The target is the His-Xaa-Ser system protein HxsD from Mucilaginibacter sp. OK283.

Target sequence: MNKEEKIYELSGIVLRYLTKKITENLRRLYMDVDFQENNIILTAYFETEPSCIELDLLDDIVTNSMVAIADFSVEARVKLFEDFRYDEKHDDLIFAFFDETEYDYDL

Starting nanobody, numbered sequentially along the chain: DVQLVESGGGVVQPGGSLRLSCVASGYITSFRSMGWYRQAPGKEREKVAHIYRRNIFLYADSAKGRFTISRDESKNTVYLQMNSLRPEDTAAYYCRAEDDDTFTDYWGQGTLVTVSS

Predicted starting complex, target first:
Amino acid sequence: MNKEEKIYELSGIVLRYLTKKITENLRRLYMDVDFQENNIILTAYFETEPSCIELDLLDDIVTNSMVAIADFSVEARVKLFEDFRYDEKHDDLIFAFFDETEYDYDL
Amino acid sequence: DVQLVESGGGVVQPGGSLRLSCVASGYITSFRSMGWYRQAPGKEREKVAHIYRRNIFLYADSAKGRFTISRDESKNTVYLQMNSLRPEDTAAYYCRAEDDDTFTDYWGQGTLVTVSS
């Protein structure tokens, strides 16, 4: 299995664990895979500083994903969306809250 | 009784690196969060970096891209790797652990970091 196929497989597993874990404050969730260390990094962009409840929900995503993905460790990094730049590179986008300002009505 | 002991502070030139260590007398995985604060003279104590539970990492804007928090459970230790240090990073650095119960905090006594030429 090449790296791109593995990234797709891992993304599909992580995606399953978003159910009931998303609040309005979570704007984007990215995934990056370190194949050297077998480590998955989930980068979560929040609109405002996440509450303890929101951190517990993110921890559930991490923990459940790590149980399902036996060969990989999983961690998360928390950032504020005000720091987000659209030219950032990530292996995959797991979740993005719809943002009408990004929508191109002239498609 | 939970004790937090910091080490690794010192004097370094701008652009230099330091690694701070915080050794805990209790199991570090039993805390809701554990991490680093700093306080420069005449300023309020501010967050630098935290690990929430085991696998969630949070960084203040001032630390973003330059500092890395990590832990070693076998040594009951949390680390702060500080790279590309600037004079404005000069402060006393404090280890903090937040108990799983609300509002119970443990603080270390601090370690001084001075960045000057």

Every structure and every effect on binding described here is a computed prediction, not a measurement.

## Positions 55, 58 and 59

What happens when the nanobody's CDR2 takes Asn55 to Tyr, Leu58 to Val and Tyr59 to Asp together? The variant is predicted to destabilize the complex greatly, so the starting design remains the incumbent, the best so far.

Originally, Asn55 touches the target's Val62 and Glu75 and forms a backbone hydrogen bond with its Ala76. Leu58 rests on target Leu55 and Val78, while Tyr59 has no consistent partner. The variant cannot be placed reliably, and no single substitution can be blamed.

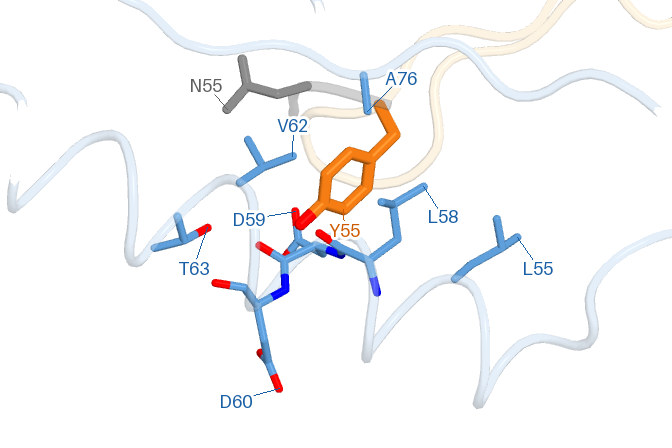
Asn55 to Tyr, overlaid on the earlier pose near target Val62, Thr63 and Ala76, with the old side chain gray, the new orange and target residues blue. Here and below, any dashes link polar atoms that lie close in one sampled model; the discussion ignores those that don't recur across predictions.

## Proline at 58

How does the binder respond to Leu58 to Pro alone? Strong destabilization is predicted, and the incumbent stays.

No dependable pose replaces the packing on target Leu55 and Val78. Proline restricts the backbone, so it may distort the neighboring Phe57, which hydrogen-bonds through its main chain to the target strand at Ala76 and Val78.

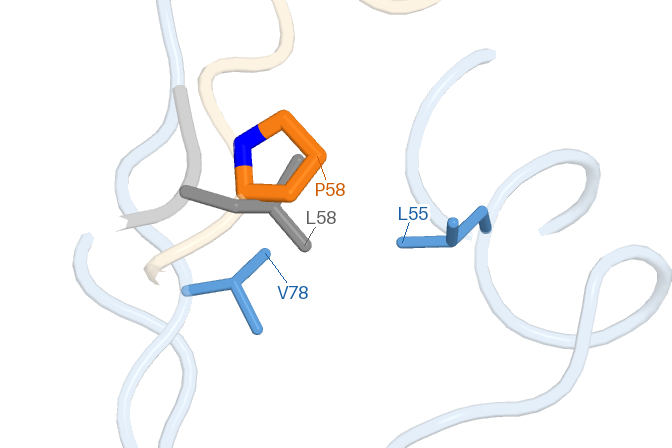
Leu58 to Pro beside target Leu55 and Val78.

## Positions 32, 53 and 55

What about Arg32 to Trp in CDR1, with Arg53 to Lys and Asn55 to Asp in CDR2? The modelled complex is much less stable, and the variant is dropped.

Binder Arg32 only grazes target Cys52, but Arg53 forms a salt bridge with target Asp56 and touches target Asp59. Lysine keeps the charge, though with less reach, and an aspartate at 55 could be repelled by target Glu75. With the binding mode unresolved, these remain guesses.

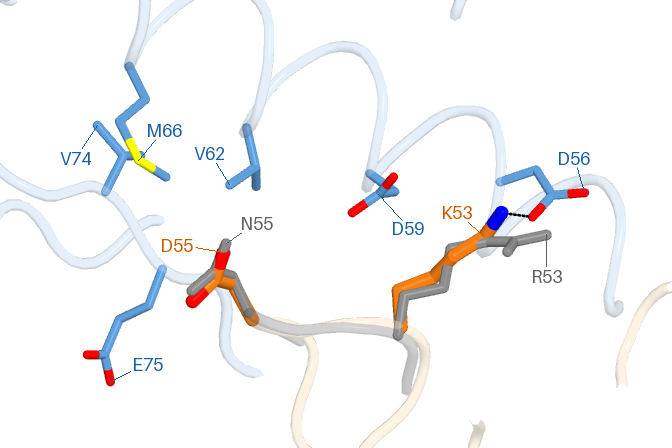
Asn55 to Asp and Arg53 to Lys near target Asp56, Asp59 and Glu75.

## Positions 52, 56 and 59

How do Tyr52 to Trp, Ile56 to Leu and Tyr59 to Asp fare? They are predicted to stabilize the complex, and this variant becomes the incumbent.

Trp52 keeps the tyrosine's contacts with target Leu55 and Asp56, including a hydrogen bond to Asp56, and its larger ring also reaches Cys52. Ile56 touched target Leu58 and Asp59; Leu56 adds target Leu55, Ala76 and Val78, spanning helix and strand. The binder's new Asp59 merely brushes Val78. Fuller hydrophobic packing is a plausible cause, though the substitutions are not separated.

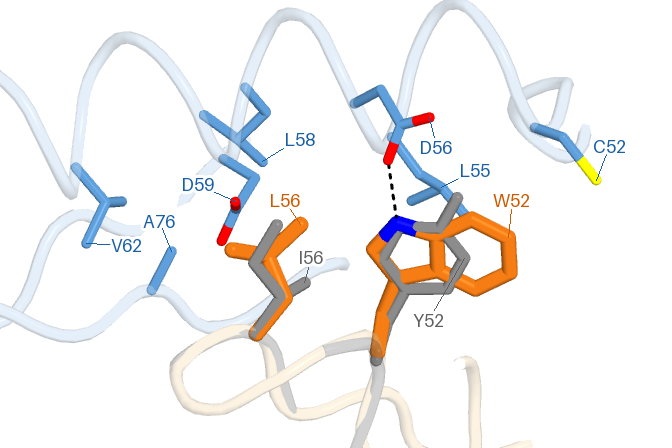
Ile56 to Leu and Tyr52 to Trp among target Cys52, Leu55, Asp56, Leu58 and Ala76.

## Histidine at 56

What follows from the binder's Leu56 to His? This one change is predicted to destabilize the complex severely, and is not kept.

Leucine sits among the target's Leu55, Leu58, Ala76 and Val78, a nonpolar patch. A flat, polar imidazole probably suits it poorly, and the variant finds no convincing placement.

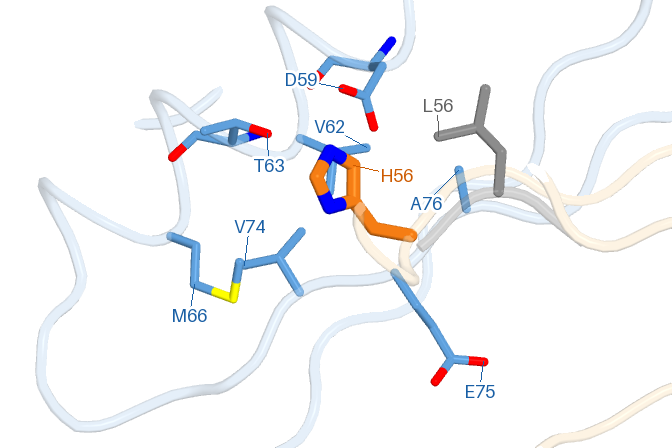
Leu56 to His, overlaid on the earlier pose near target Asp59, Val62 and Ala76.

## Positions 55 and 59

What does the incumbent make of Asn55 to Tyr with Asp59 to Glu? The prediction is a more stable complex, so both are carried forward.

Tyr55 preserves the backbone bond to target Ala76 and the contact with Val62, while trading Glu75 for the helical Thr63 and Met66. Binder Glu59 has no lasting contact, and Arg53 stops touching target Asp59. The ring's added packing seems the likelier source of the gain. Tyr55 was also in the first variant, so its surroundings appear to matter.

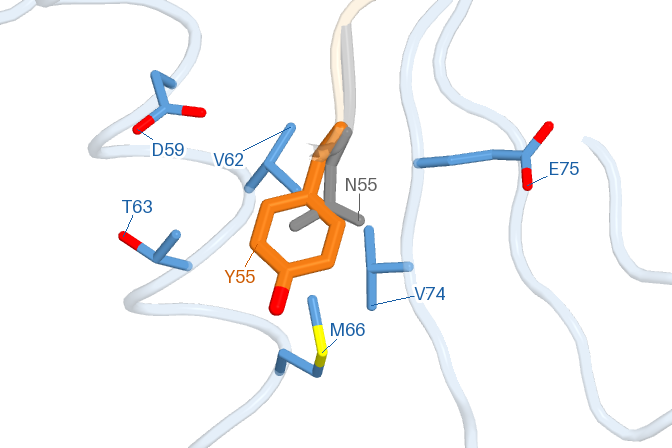
Asn55 to Tyr near target Val62, Thr63 and Met66.

## Leucine at 55

What if the binder's Tyr55 to Leu is tried alone? It is predicted to destabilize the complex, and tyrosine stays.

Leucine still meets target Val62 and Met66 and keeps the backbone bond to Ala76, but loses Thr63. This suggests that the ring's reach counts, beyond simple hydrophobicity.

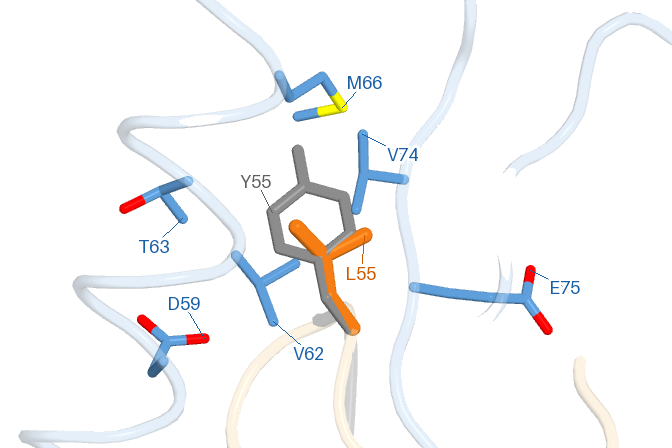
Tyr55 to Leu near target Val62, Thr63 and Met66.

## Positions 55, 57 and 58

Where do Tyr55 to Met, Phe57 to Trp and Leu58 to Glu lead? Predicted stability falls sharply, leaving the incumbent in place.

No trustworthy pose emerges. Methionine gives up the ring at 55, tryptophan adds bulk where Phe57 lies against target Glu75, and glutamate puts a charge where leucine met target Leu55 and Val78. Any of these could be responsible.

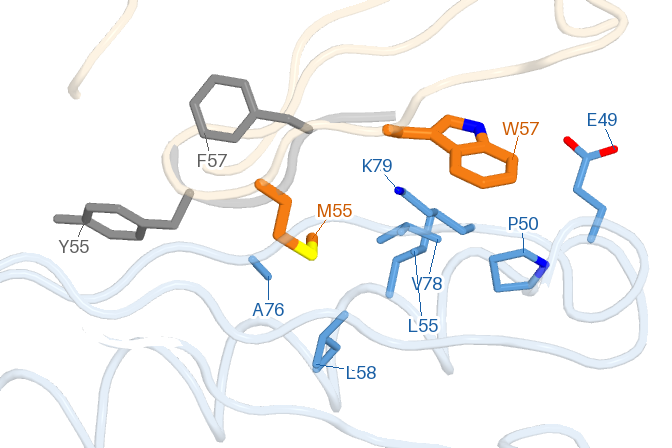
Tyr55 to Met and Phe57 to Trp, with target Leu55, Ala76 and Val78.

## Rings at 55 and 56

What comes of Tyr55 to Trp with Leu56 to Phe? The pair is predicted to be highly destabilizing and is set aside.

Both enlarge binder side chains that already pack closely, one on target Val62, Thr63 and Met66, the other between helix and strand. Crowding is possible, but the variant's position is too uncertain to show it.

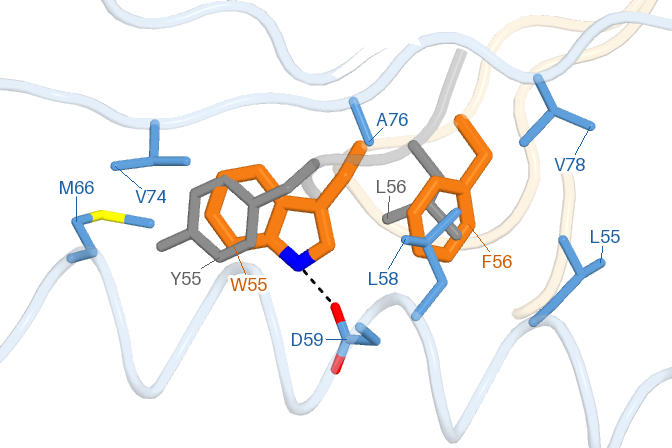
Tyr55 to Trp and Leu56 to Phe near target Leu58, Met66 and Val78.

## Positions 53, 57 and 58

How does the binder take Arg53 to Gly, Phe57 to His and Leu58 to Phe? A large loss of stability is computed, and the incumbent holds.

Glycine cannot form the salt bridge to target Asp56. Histidine makes the strand-pairing residue more polar, and phenylalanine may be too bulky beside target Val78. Without a settled pose, their effects cannot be untangled.

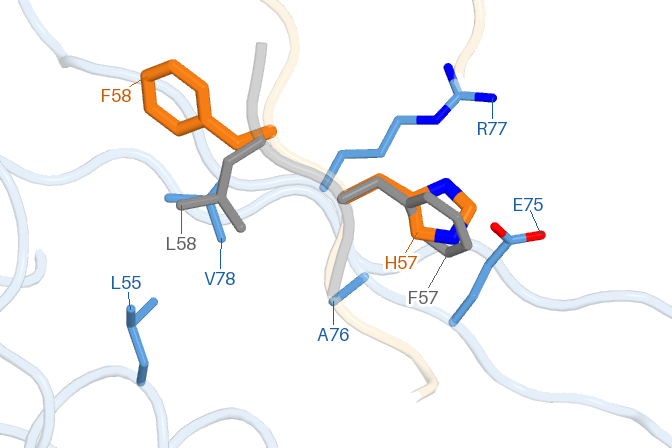
Phe57 to His and Leu58 to Phe near target Leu55, Glu75 and Val78.

## Positions 55 and 57

What is the effect of Tyr55 to His with Phe57 to Glu? They are predicted to destabilize the complex markedly, so neither is retained.

The variant has no clear docking. Histidine offers target Val62 and Met66 less nonpolar surface, and a glutamate at 57 might repel target Glu75, which the phenylalanine touches.

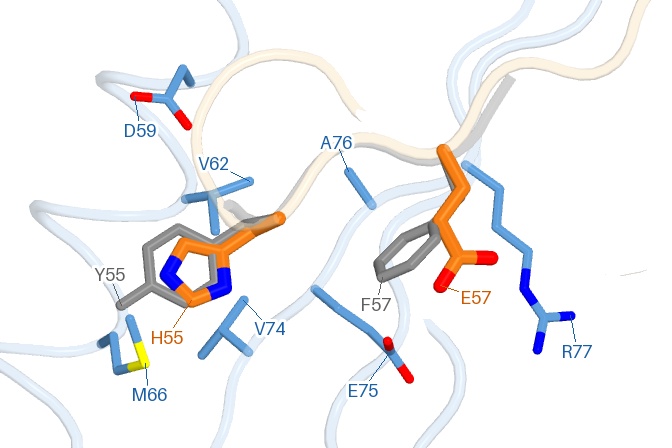
Tyr55 to His and Phe57 to Glu near target Val62, Met66 and Glu75.

## Positions 55, 56 and 57

What results from Tyr55 to Glu, Leu56 to Met and Phe57 to Lys? The complex is expected to be far less stable, and the incumbent is unchanged.

Lysine might in principle pair with target Glu75, but no credible arrangement appears. Replacing two packing rings with charges probably costs too much, and methionine's own effect is unknown.

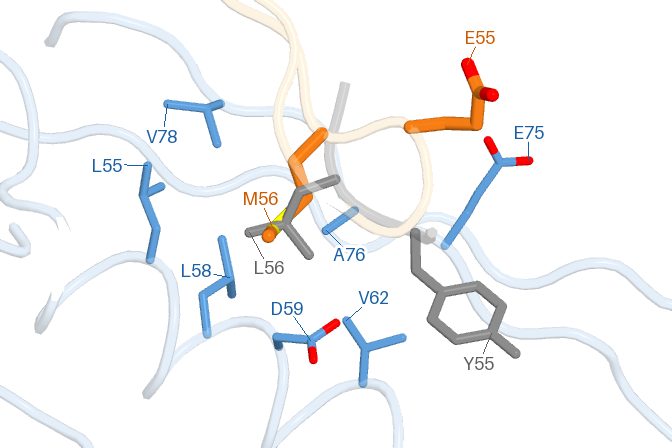
Leu56 to Met and Tyr55 to Glu near target Leu58, Val62 and Ala76.

## Positions 52 and 53

How do Trp52 to Asn and Arg53 to Tyr compare? Heavy destabilization is predicted, and the variant is discarded.

Both original residues engage target Asp56, by hydrogen bond and salt bridge respectively. The replacements remove the positive charge and the indole covering target Cys52 and Leu55, which may explain why no reliable pose is found.

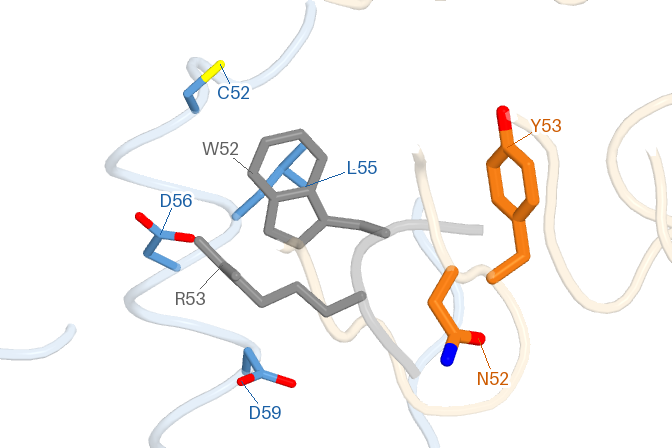
Trp52 to Asn and Arg53 to Tyr near target Cys52, Leu55 and Asp56.

## Positions 52 and 55

What if Trp52 to Tyr and Tyr55 to Asn restore two starting residues? The reversal is predicted to destabilize the complex, so the incumbent stands.

Tyr52 keeps target Leu55 and the hydrogen bond to Asp56, but packs on neither Cys52 nor Asp56. Asn55 exchanges target Thr63 and Met66 for Glu75, and binder Leu56 loses target Val78. The hydrogen bonds survive, so reduced packing is the likely cost.

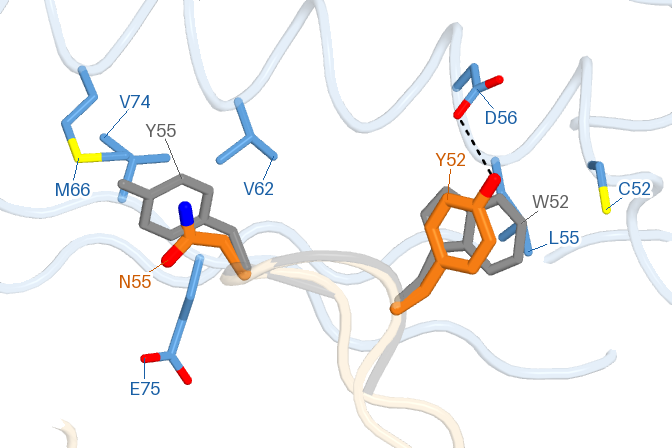
Tyr55 to Asn and Trp52 to Tyr near target Cys52, Asp56, Val62 and Met66.

## Positions 53, 55 and 56

What do Arg53 to Pro, Tyr55 to Arg and Leu56 to Lys bring? Modelled stability drops steeply, and none is adopted.

The variant cannot be positioned with confidence. Although the target is acidic, these new positive charges replace residues that cover largely nonpolar surface, while proline removes the existing salt bridge to target Asp56.

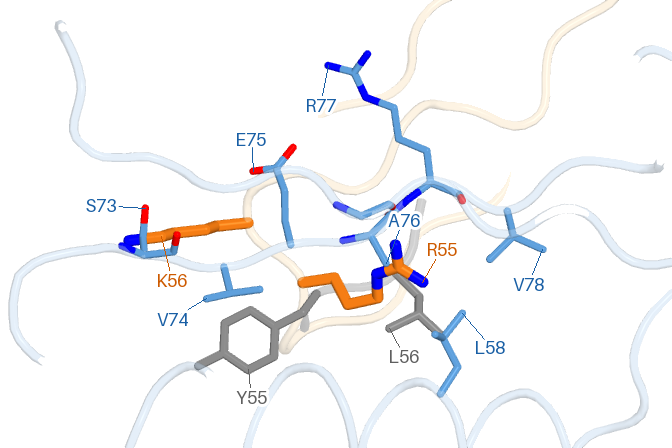
Tyr55 to Arg and Leu56 to Lys, overlaid on the earlier pose near target Leu58, Glu75 and Val78.

## Valine at 58

What does the binder's Leu58 to Val do alone? It is predicted to stabilize the complex, giving a new incumbent.

Valine keeps target Val78 and lets go of target Leu55. Binder Glu59 now forms a backbone hydrogen bond with Val78 and touches Lys79. Framework Asp61 gains a backbone hydrogen bond to target Glu49 and is no longer close to the like-charged Asp83. Valine favors strand conformations and may help extend the pairing. It too was in the first variant, another sign that context matters.

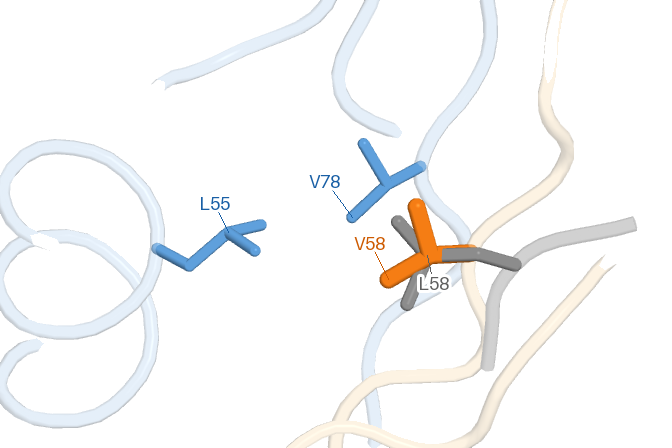
Leu58 to Val beside target Leu55 and Val78.

## What the target wants

The best design carries Trp52, Tyr55, Leu56, Val58 and Glu59, and is predicted to form a much more stable complex than the start.

Final sequence: DVQLVESGGGVVQPGGSLRLSCVASGYITSFRSMGWYRQAPGKEREKVAHIWRRYLFVEADSAKGRFTISRDESKNTVYLQMNSLRPEDTAAYYCRAEDDDTFTDYWGQGTLVTVSS

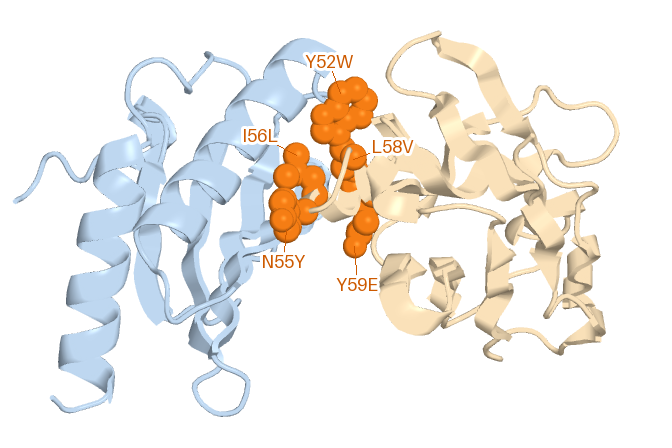
The whole final complex, with the target pale blue, the binder pale orange and side chains that differ from the start as orange spheres.

The predictions favor a CDR2 that pairs its backbone with the target strand at Ala76 and Val78, through binder positions 55, 57 and 59, while covering the adjacent helical surface. They favor tryptophan at 52 over target Cys52 and Leu55, tyrosine at 55 against Val62, Thr63 and Met66, leucine at 56 between helix and strand, and compact valine at 58. Arg53, bridging to target Asp56, and Phe57, against target Glu75, are worth keeping, although neither was changed alone.

They disfavor histidine at 56, proline at 58 and leucine at 55. Combinations that put charges at 55 through 58, or enlarge the rings and packing residues there, also fare badly, though individual blame is uncertain.